# Side-chain changes in a minibinder against UPF0102 protein AUJ55_10695

The target was the UPF0102 protein AUJ55_10695 from Pseudomonadota. Its site combined a hydrophobic patch, formed by helix, strand and loop residues, with flanking acidic and basic side chains.

Target sequence: MGLLSHLRGRRGEDQVAQHCQTLGWTILGRNLRGRRGEIDLLALDGEIVVSVEVRLRGTLDQALESLTPTKVRRWIQTTEEMQARFSELWDRSIRLDLLILDRHGRLEHLRNVVQNDPSHPF

Starting 71-residue binder: SEEAEREVERLQRSDPRLSPRWLREGLAAVEAGDGDDGLTLADVEIAVEMLANVYSARKERVIEEDERRAQ

Modelled complex:
Amino acid sequence: MGLLSHLRGRRGEDQVAQHCQTLGWTILGRNLRGRRGEIDLLALDGEIVVSVEVRLRGTLDQALESLTPTKVRRWIQTTEEMQARFSELWDRSIRLDLLILDRHGRLEHLRNVVQNDPSHPF
Amino acid sequence: SEEAEREVERLQRSDPRLSPRWLREGLAAVEAGDGDDGLTLADVEIAVEMLANVYSARKERVIEEDERRAQ
């Protein structure tokens, strides 16, 4: 990994964190590891726990193509692990948000992209 | 498999924006049964619904930007 690639990656992580702080969210953690996956950022938006998936791709279509069904399942599973692991999260609603950064530094925030089925709660 | 291809066609017919390659990769993971972490058809359907939500949210954002630029 070259220096420019490393700097772009770090700049992307800083941009995501700054975006969430600008929204008034409290960041609970970053790069949280679960059994089979990782949460890029976990935060509080008021009473709601927000699990954030960050995709760095050249276009939205490329970002979505890379987010395979297996990765979506991992994201959901790992989010459930975090809620189970931390008792202060047990009674809170969970929302899954997608943040996409393109190669020009533009950020697209897509809220609540995975909705909870009442018959299959988180 | 023939069953998997029928599901790809069914899902793509309901939402033509879905990539056949993306769908095939998800359904292949169901057929492979990756140990304890194998996918179900329900897992694939959840991922399909996620993409539908993203495309809908993106469409609304583009409309808002076009309206802002037109003013």
């Amino acid at each position: 990994m070259g220096l420019l690639s490393h700097l772009r990656g770090r700049r992307g992580e800083d941009q995501v964190a700054q975006h969430c702080q600008t929204l008034g969210w409290t960041i609970l953690g970053r790069n949280l590891r679960g059994r089979r996956g990782e949460i890029d950022l976990l935060a509080l938006d008021g009473e709601i726990v927000v699990s954030v998936e960050v995709r760095l791709r050249g276009t939205l279509d490329q970002a979505l193509e890379s987010l395979t069904p297996t990765k979506v399942r991992r994201w959901i599973q790992t989010t459930e692990e975090m809620q189970a692991r931390f008792s202060e999260l047990w009674d809170r609603s969970i929302r899954l948000d997608l943040l996409i950064l393109d190669r020009h530094g533009r950020l697209e925030h897509l809220r609540n992209v995975v909705q909870n089925d009442p018959s299959h709660p988180f | 498999s023939e069953e998997a291809e029928r599901e790809v066609e069914r899902l793509q017919r309901s939402d033509p924006r879905l990539s056949p390659r993306w769908l095939r990769e998800g359904l292949a993971a169901v057929e492979a049964g990756d140990g304890d972490d194998g996918l179900t058809l329900a897992d694939v359907e959840i991922a399909v619904e996620m993409l539908a939500n993203v495309y809908s949210a993106r469409k609304e954002r583009v409309i808002e930007e076009d309206e802002r630029r037109a003013q």

Initially, binder helix 2 lay against target L60, L64, V72 and V113, helix 1 met target E65 and P69, and the connecting loop faced target R36, R73 and R74. All structures and binding effects described here were predicted computationally, and none was measured. Each mutant was built on and compared with the template, meaning the best design up to that point.

## R21N/N53L

R21N/N53L was expected to make little difference, and the template was kept. Binder N21 gave up the salt bridge to target E65, while L53 lost a hydrogen bond to the target V113 backbone but packed against V113 and Q115. Neither polar contact appeared essential.

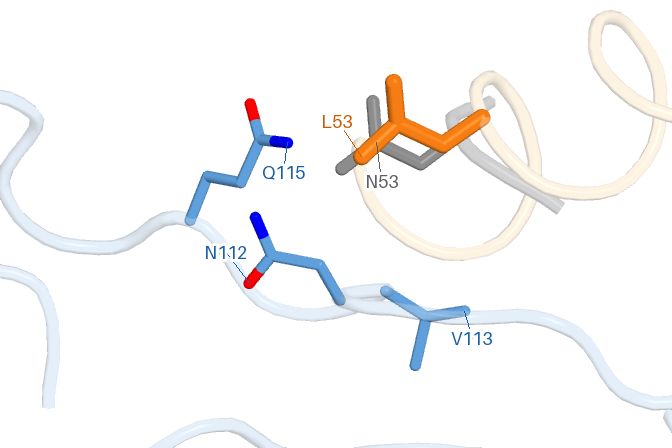
N53L near target N112, V113 and Q115, with the old side chain gray, the new one orange and target residues blue. These views use one predicted model apiece and draw its polar contacts as dashes; a bond that most other predictions lack is treated as absent in the text.

## E25L/A29N/D37E

E25L/A29N/D37E was expected to hurt and was dropped. Binder N29 gained a hydrogen bond to target T70, but L25 lost a marginal contact with target T68, and E37 paired only with target R36, where aspartate had also reached R74.

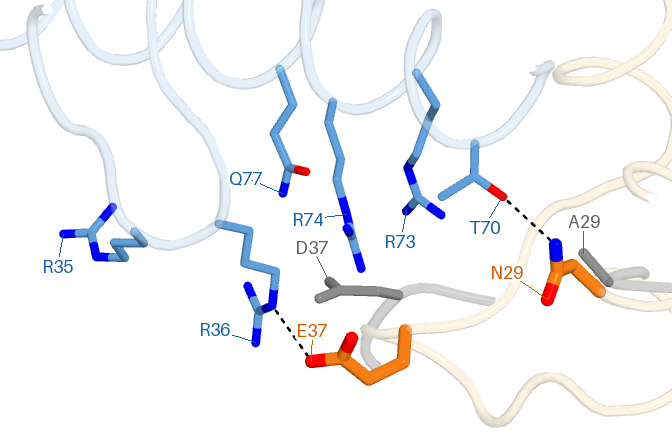
D37E and A29N with target R35, R36, T70, R73, R74 and Q77.

## D37E/L51F

The predicted effect of D37E/L51F was neutral, leaving the template unchanged. Binder E37 held both salt bridges, to target R36 and R74, and F51 rested on target L64 as leucine had. Both changes conserved the local chemistry, which may explain their tolerance.

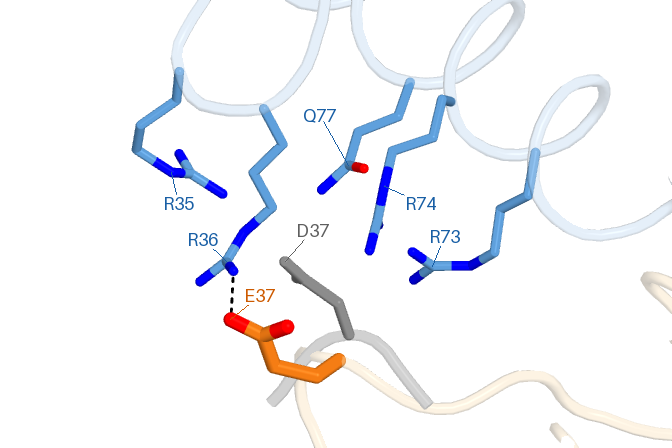
D37E among target R35, R36, R73, R74 and Q77.

## G26E/L51A/A57I

Combining G26E/L51A/A57I was expected to hurt. Binder E26 and I57 gained packing on target P69 and L110, respectively, but A51 scarcely reached target L64, and binder S19 and W22 lost hydrogen bonds. Since phenylalanine had been tolerated, position 51 plausibly needed hydrophobic bulk.

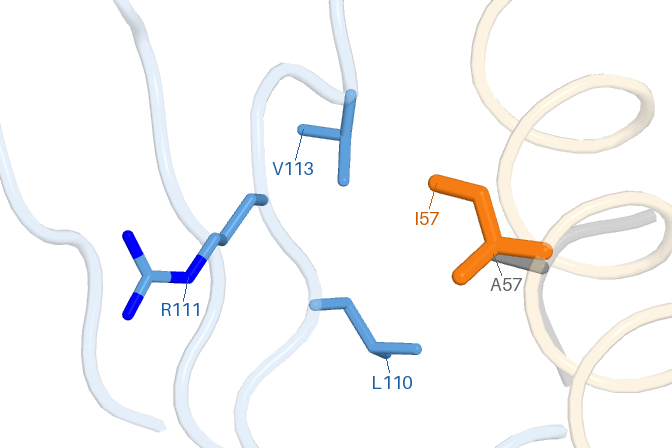
A57I beside target L110, R111 and V113.

## D37E/D43E/R58T

D37E/D43E/R58T was expected to hurt and was set aside. Binder E37 kept its salt bridge to target R74 but lost that to R36. Binder E43 still paired with target R73, and T58 still touched target L60, so the contacts offered only a partial explanation.

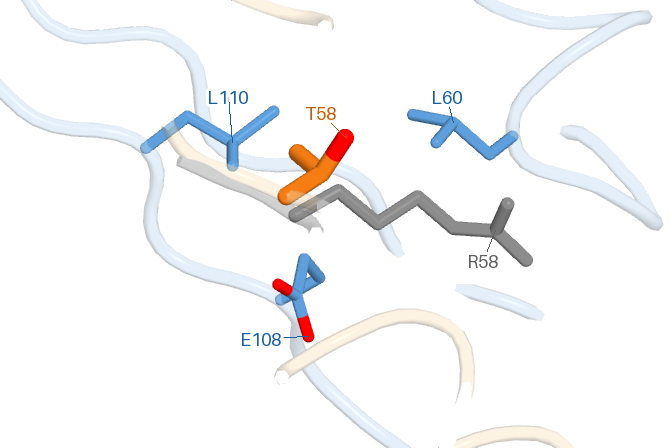
R58T with target L60, E108 and L110.

## S19R/L39F

The S19R/L39F pair was expected to hurt. Binder R19 lost serine's hydrogen bond to target E65, and F39 touched only target P69, where leucine had also covered T70 and R73. The binder shifted, and its loop lost polar contacts with target R73 and R74, possibly because the ring fitted poorly.

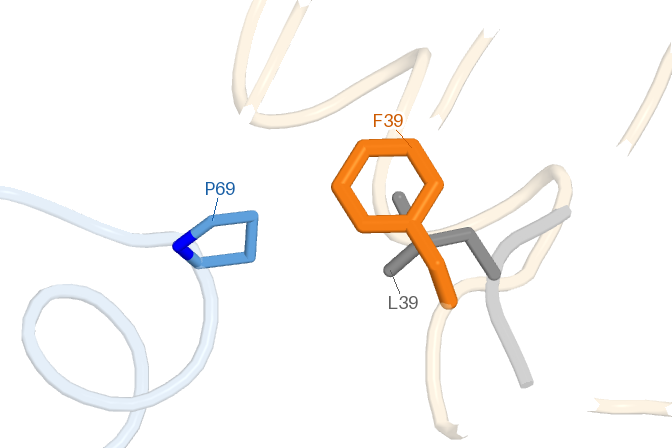
L39F near target P69, with the old binder superimposed on the new pose.

## E25K/G38A

E25K/G38A was expected to help, and this mutant became the template. Binder residue 25 still only grazed target T68, and A38 kept the backbone hydrogen bond to target R73. The contacts did not explain the gain, although replacing glycine may have stiffened the loop.

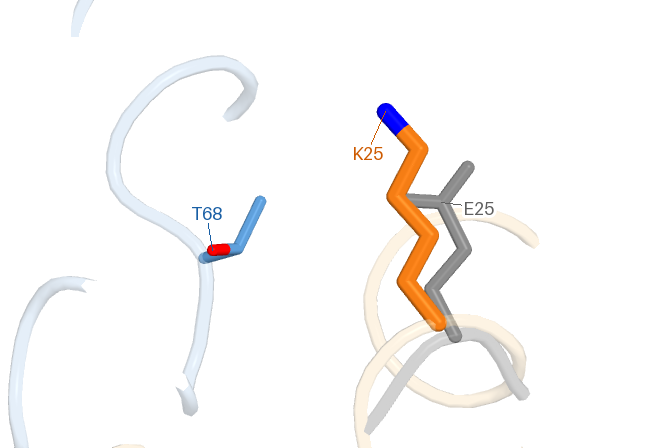
E25K beside target T68.

## D15L/P16R/E45R

Together, D15L/P16R/E45R were expected to help and were carried forward. None of these positions steadily contacted the target before or after, but helix 1 engaged differently. Binder R10 and S14 gained a salt bridge and a hydrogen bond to target D61, and binder L18 settled against target E65, while binder S19 and W22 lost hydrogen bonds. The benefit was probably indirect.

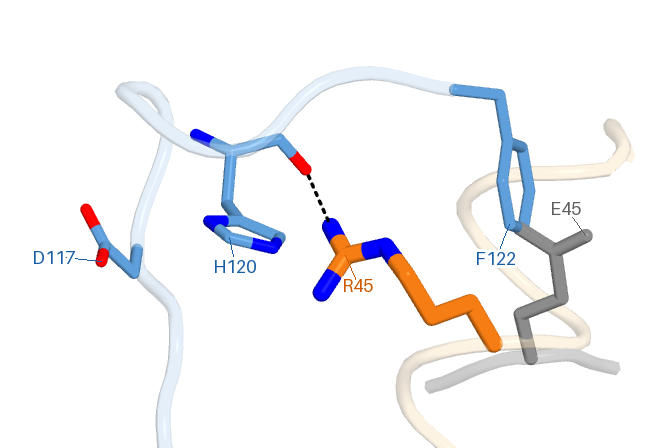
E45R with target D117, H120 and F122.

## P20R/A38P/E49N

P20R/A38P/E49N was expected to help and entered the template. Binder positions 20 and 49 remained without steady contacts, and P38 preserved the backbone hydrogen bond to target R73. Binder D37 gained a salt bridge to target R73 and a hydrogen bond to target Q77, while binder W22 traded target L64 for T68. Proline may have organized the loop, but its effect was not isolated.

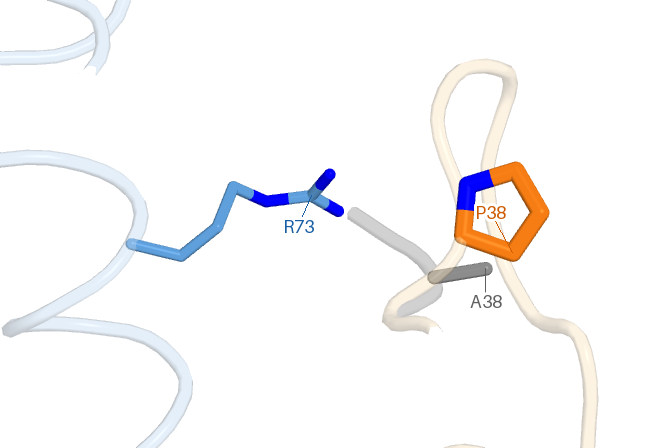
A38P beside target R73.

## R17H/Y55W

R17H/Y55W was expected to hurt substantially, so the template stood. Binder R17 had formed a salt bridge with target E65, and Y55 had packed against target L60 and L64 while hydrogen-bonding to D61. Neither replacement held a steady contact, perhaps because histidine is shorter and mostly uncharged, and tryptophan is bulkier and lacks the hydroxyl.

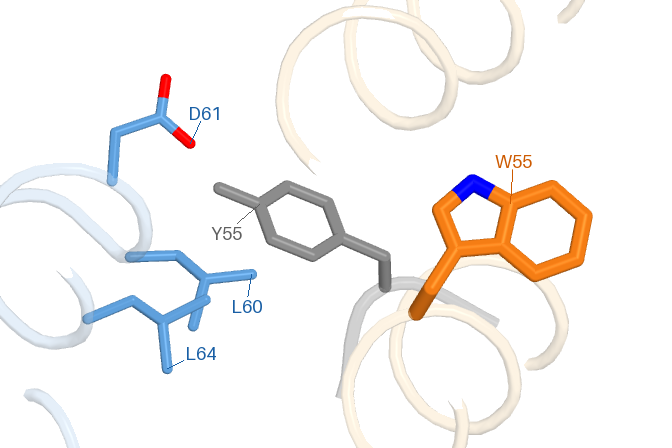
Y55W with target L60, D61 and L64.

## Y55W/A57P

Y55W/A57P was expected to hurt severely. The binder could not be placed reliably, so its new contacts were unknown. Binder A57 had only brushed target L110, but proline there could have distorted helix 2, compounding the removal of the tyrosine.

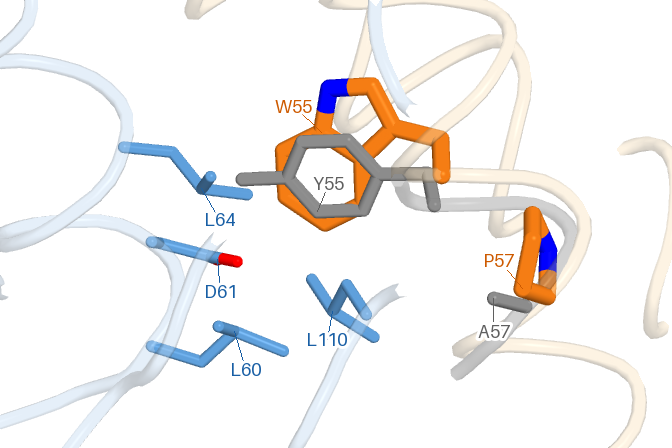
Y55W and A57P with target L60, D61, L64 and L110.

## L18Y/L41R/R58S

The changes L18Y/L41R/R58S were expected to hurt greatly. Binder Y18 added packing on target D61 and a hydrogen bond to target E65, and position 41 stayed out of contact. Binder S58 lost arginine's packing on target L60 and its salt bridge to target E108. Those losses, with others at binder D36, D37 and M50, may have outweighed the gains.

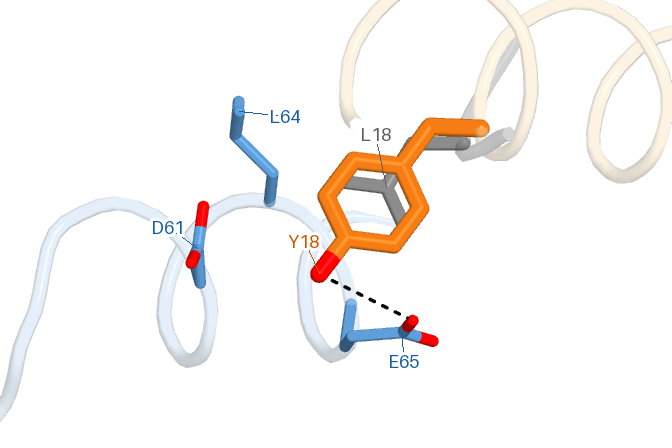
L18Y beside target D61, L64 and E65.

## L18F/R21Y/L39D

L18F/R21Y/L39D was expected to hurt markedly, and no dependable binding arrangement emerged. In the template, binder L18 lay on target L64 and E65, and binder L39 on target P69 and R73, whereas binder R21 made little contact. Aspartate may have been a poor substitute for leucine's nonpolar packing, although the three effects could not be separated.

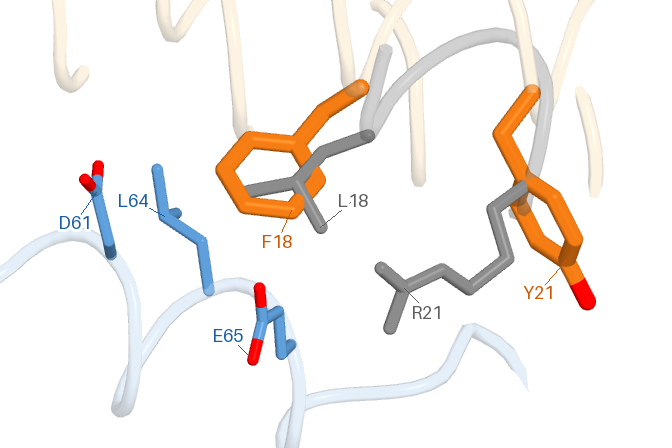
L18F and R21Y with target D61, L64 and E65.

## P38V/A42V/D43A

Introducing P38V/A42V/D43A was expected to hurt considerably. Target R73 lost its salt bridge with binder residue 43 and its hydrogen bonds with the binder backbone at 37 and 38. Binder A43 still packed there, and V42 made no steady contact. Packing alone apparently could not replace the polar network around this arginine.

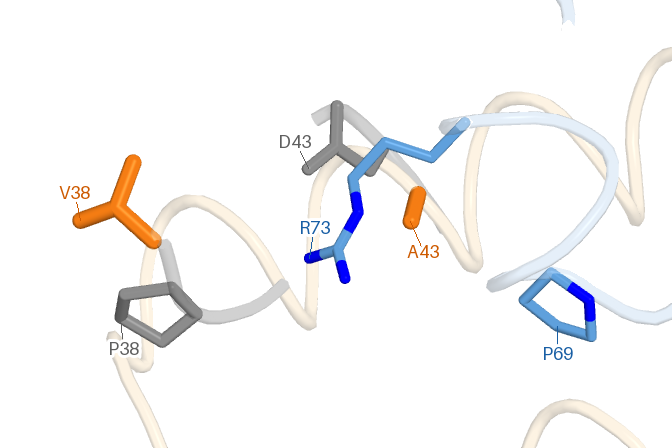
D43A and P38V with target P69 and R73.

## R21H/R45Q/M50Y

R21H/R45Q/M50Y was expected to hurt and was not retained. Binder Y50 kept methionine's contacts with target V72, W75, V113 and V114 and added L64 and L67, while binder H21 and Q45 made little or no contact. Binder A47 lost its packing on target V72, suggesting that the larger ring may have crowded the patch.

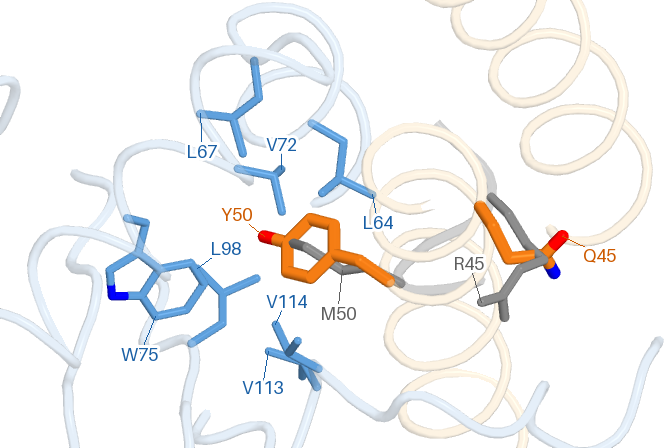
M50Y and R45Q with target L64, L67, V72, W75, L98, V113 and V114.

## L41K/Y55D

L41K/Y55D was expected to hurt by a wide margin. Binder position 41 remained out of contact, D55 lost all of tyrosine's interactions, and the bridge from binder R17 to target E65 disappeared. A short carboxylate probably suited neither the target's leucines nor its acidic D61.

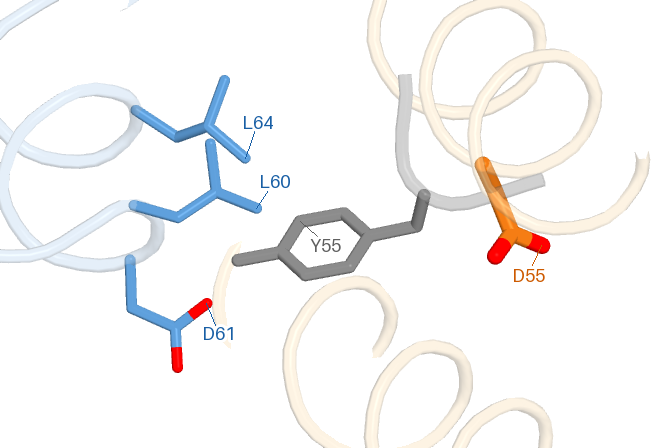
Y55D with target L60, D61 and L64.

## D36E/I46V/Y55M

As a set, D36E/I46V/Y55M was expected to hurt. Binder E36 kept the salt bridge to target R36, and V46 remained peripheral. Binder M55 only grazed target L64 and lost L60 and D61, making removal of the tyrosine a likely, though unisolated, cause.

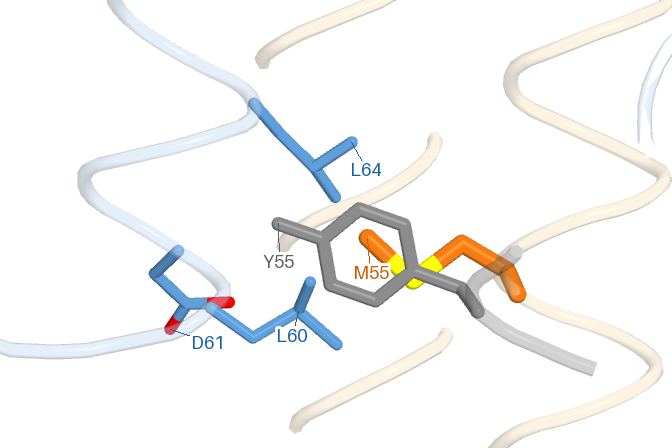
Y55M with target L60, D61 and L64.

## D36Y/D37K/P38Y

D36Y/D37K/P38Y was expected to hurt. Binder Y36 lost the salt bridge to target R36, and K37 brought a positive charge near that arginine while giving up the bridge to target R73 and the hydrogen bond to Q77. Backbone hydrogen bonds from binder residues 37 and 38 survived, pointing to charge as the probable problem.

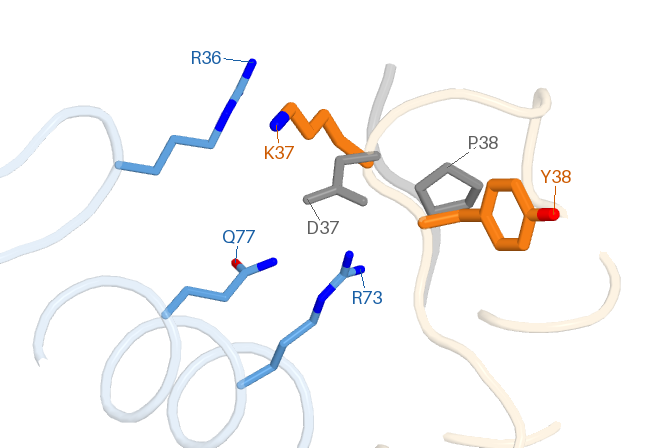
D37K and P38Y with target R36, R73 and Q77.

## Final design: D15L/P16R/P20R/E25K/G38P/E45R/E49N

The best design was the template formed by adding P20R/A38P/E49N. It was predicted to bind far better than the starting design, with a confidently modelled interface.

Final sequence: SEEAEREVERLQRSLRRLSRRWLRKGLAAVEAGDGDDPLTLADVRIAVNMLANVYSARKERVIEEDERRAQ

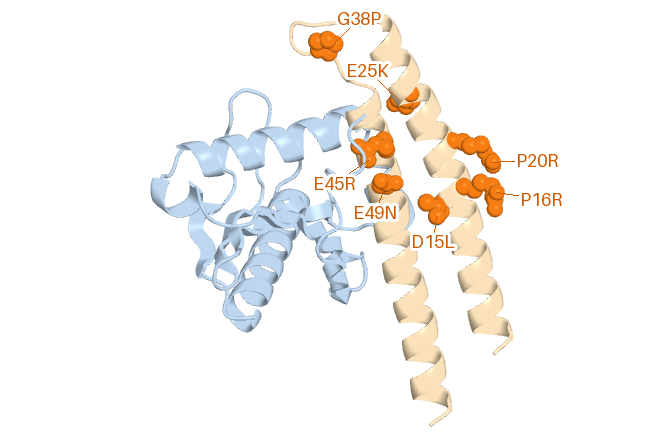
The final complex, with the target pale blue, the binder pale orange and side chains that differ from the start as orange spheres.

## What the target wanted from a binder

The predictions favored a hydrophobic center, with binder L18, W22, L39, A47, M50, L51 and V54 covering the surface around target L64, P69, V72 and V113. Tyrosine appeared to suit binder position 55, offering a ring to target L60 and L64 and a hydrogen bond to target D61.

Around this center, they favored complementary charges. Binder R10, R17 and R58 met target D61, E65 and E108, respectively, while binder D36, D37 and D43 met target R36 and R73. Alanine and then proline at binder position 38 accompanied gains, and the other retained changes lay at positions with little or no direct contact.

The predictions disfavored mutants that replaced binder Y55 or L39, shortened L51 or R58, removed the acids facing the target's arginines, or put proline in helix 2. Added contacts from larger aromatic rings did not ensure improvement. Because every mutant combined several changes, these preferences remained inferences.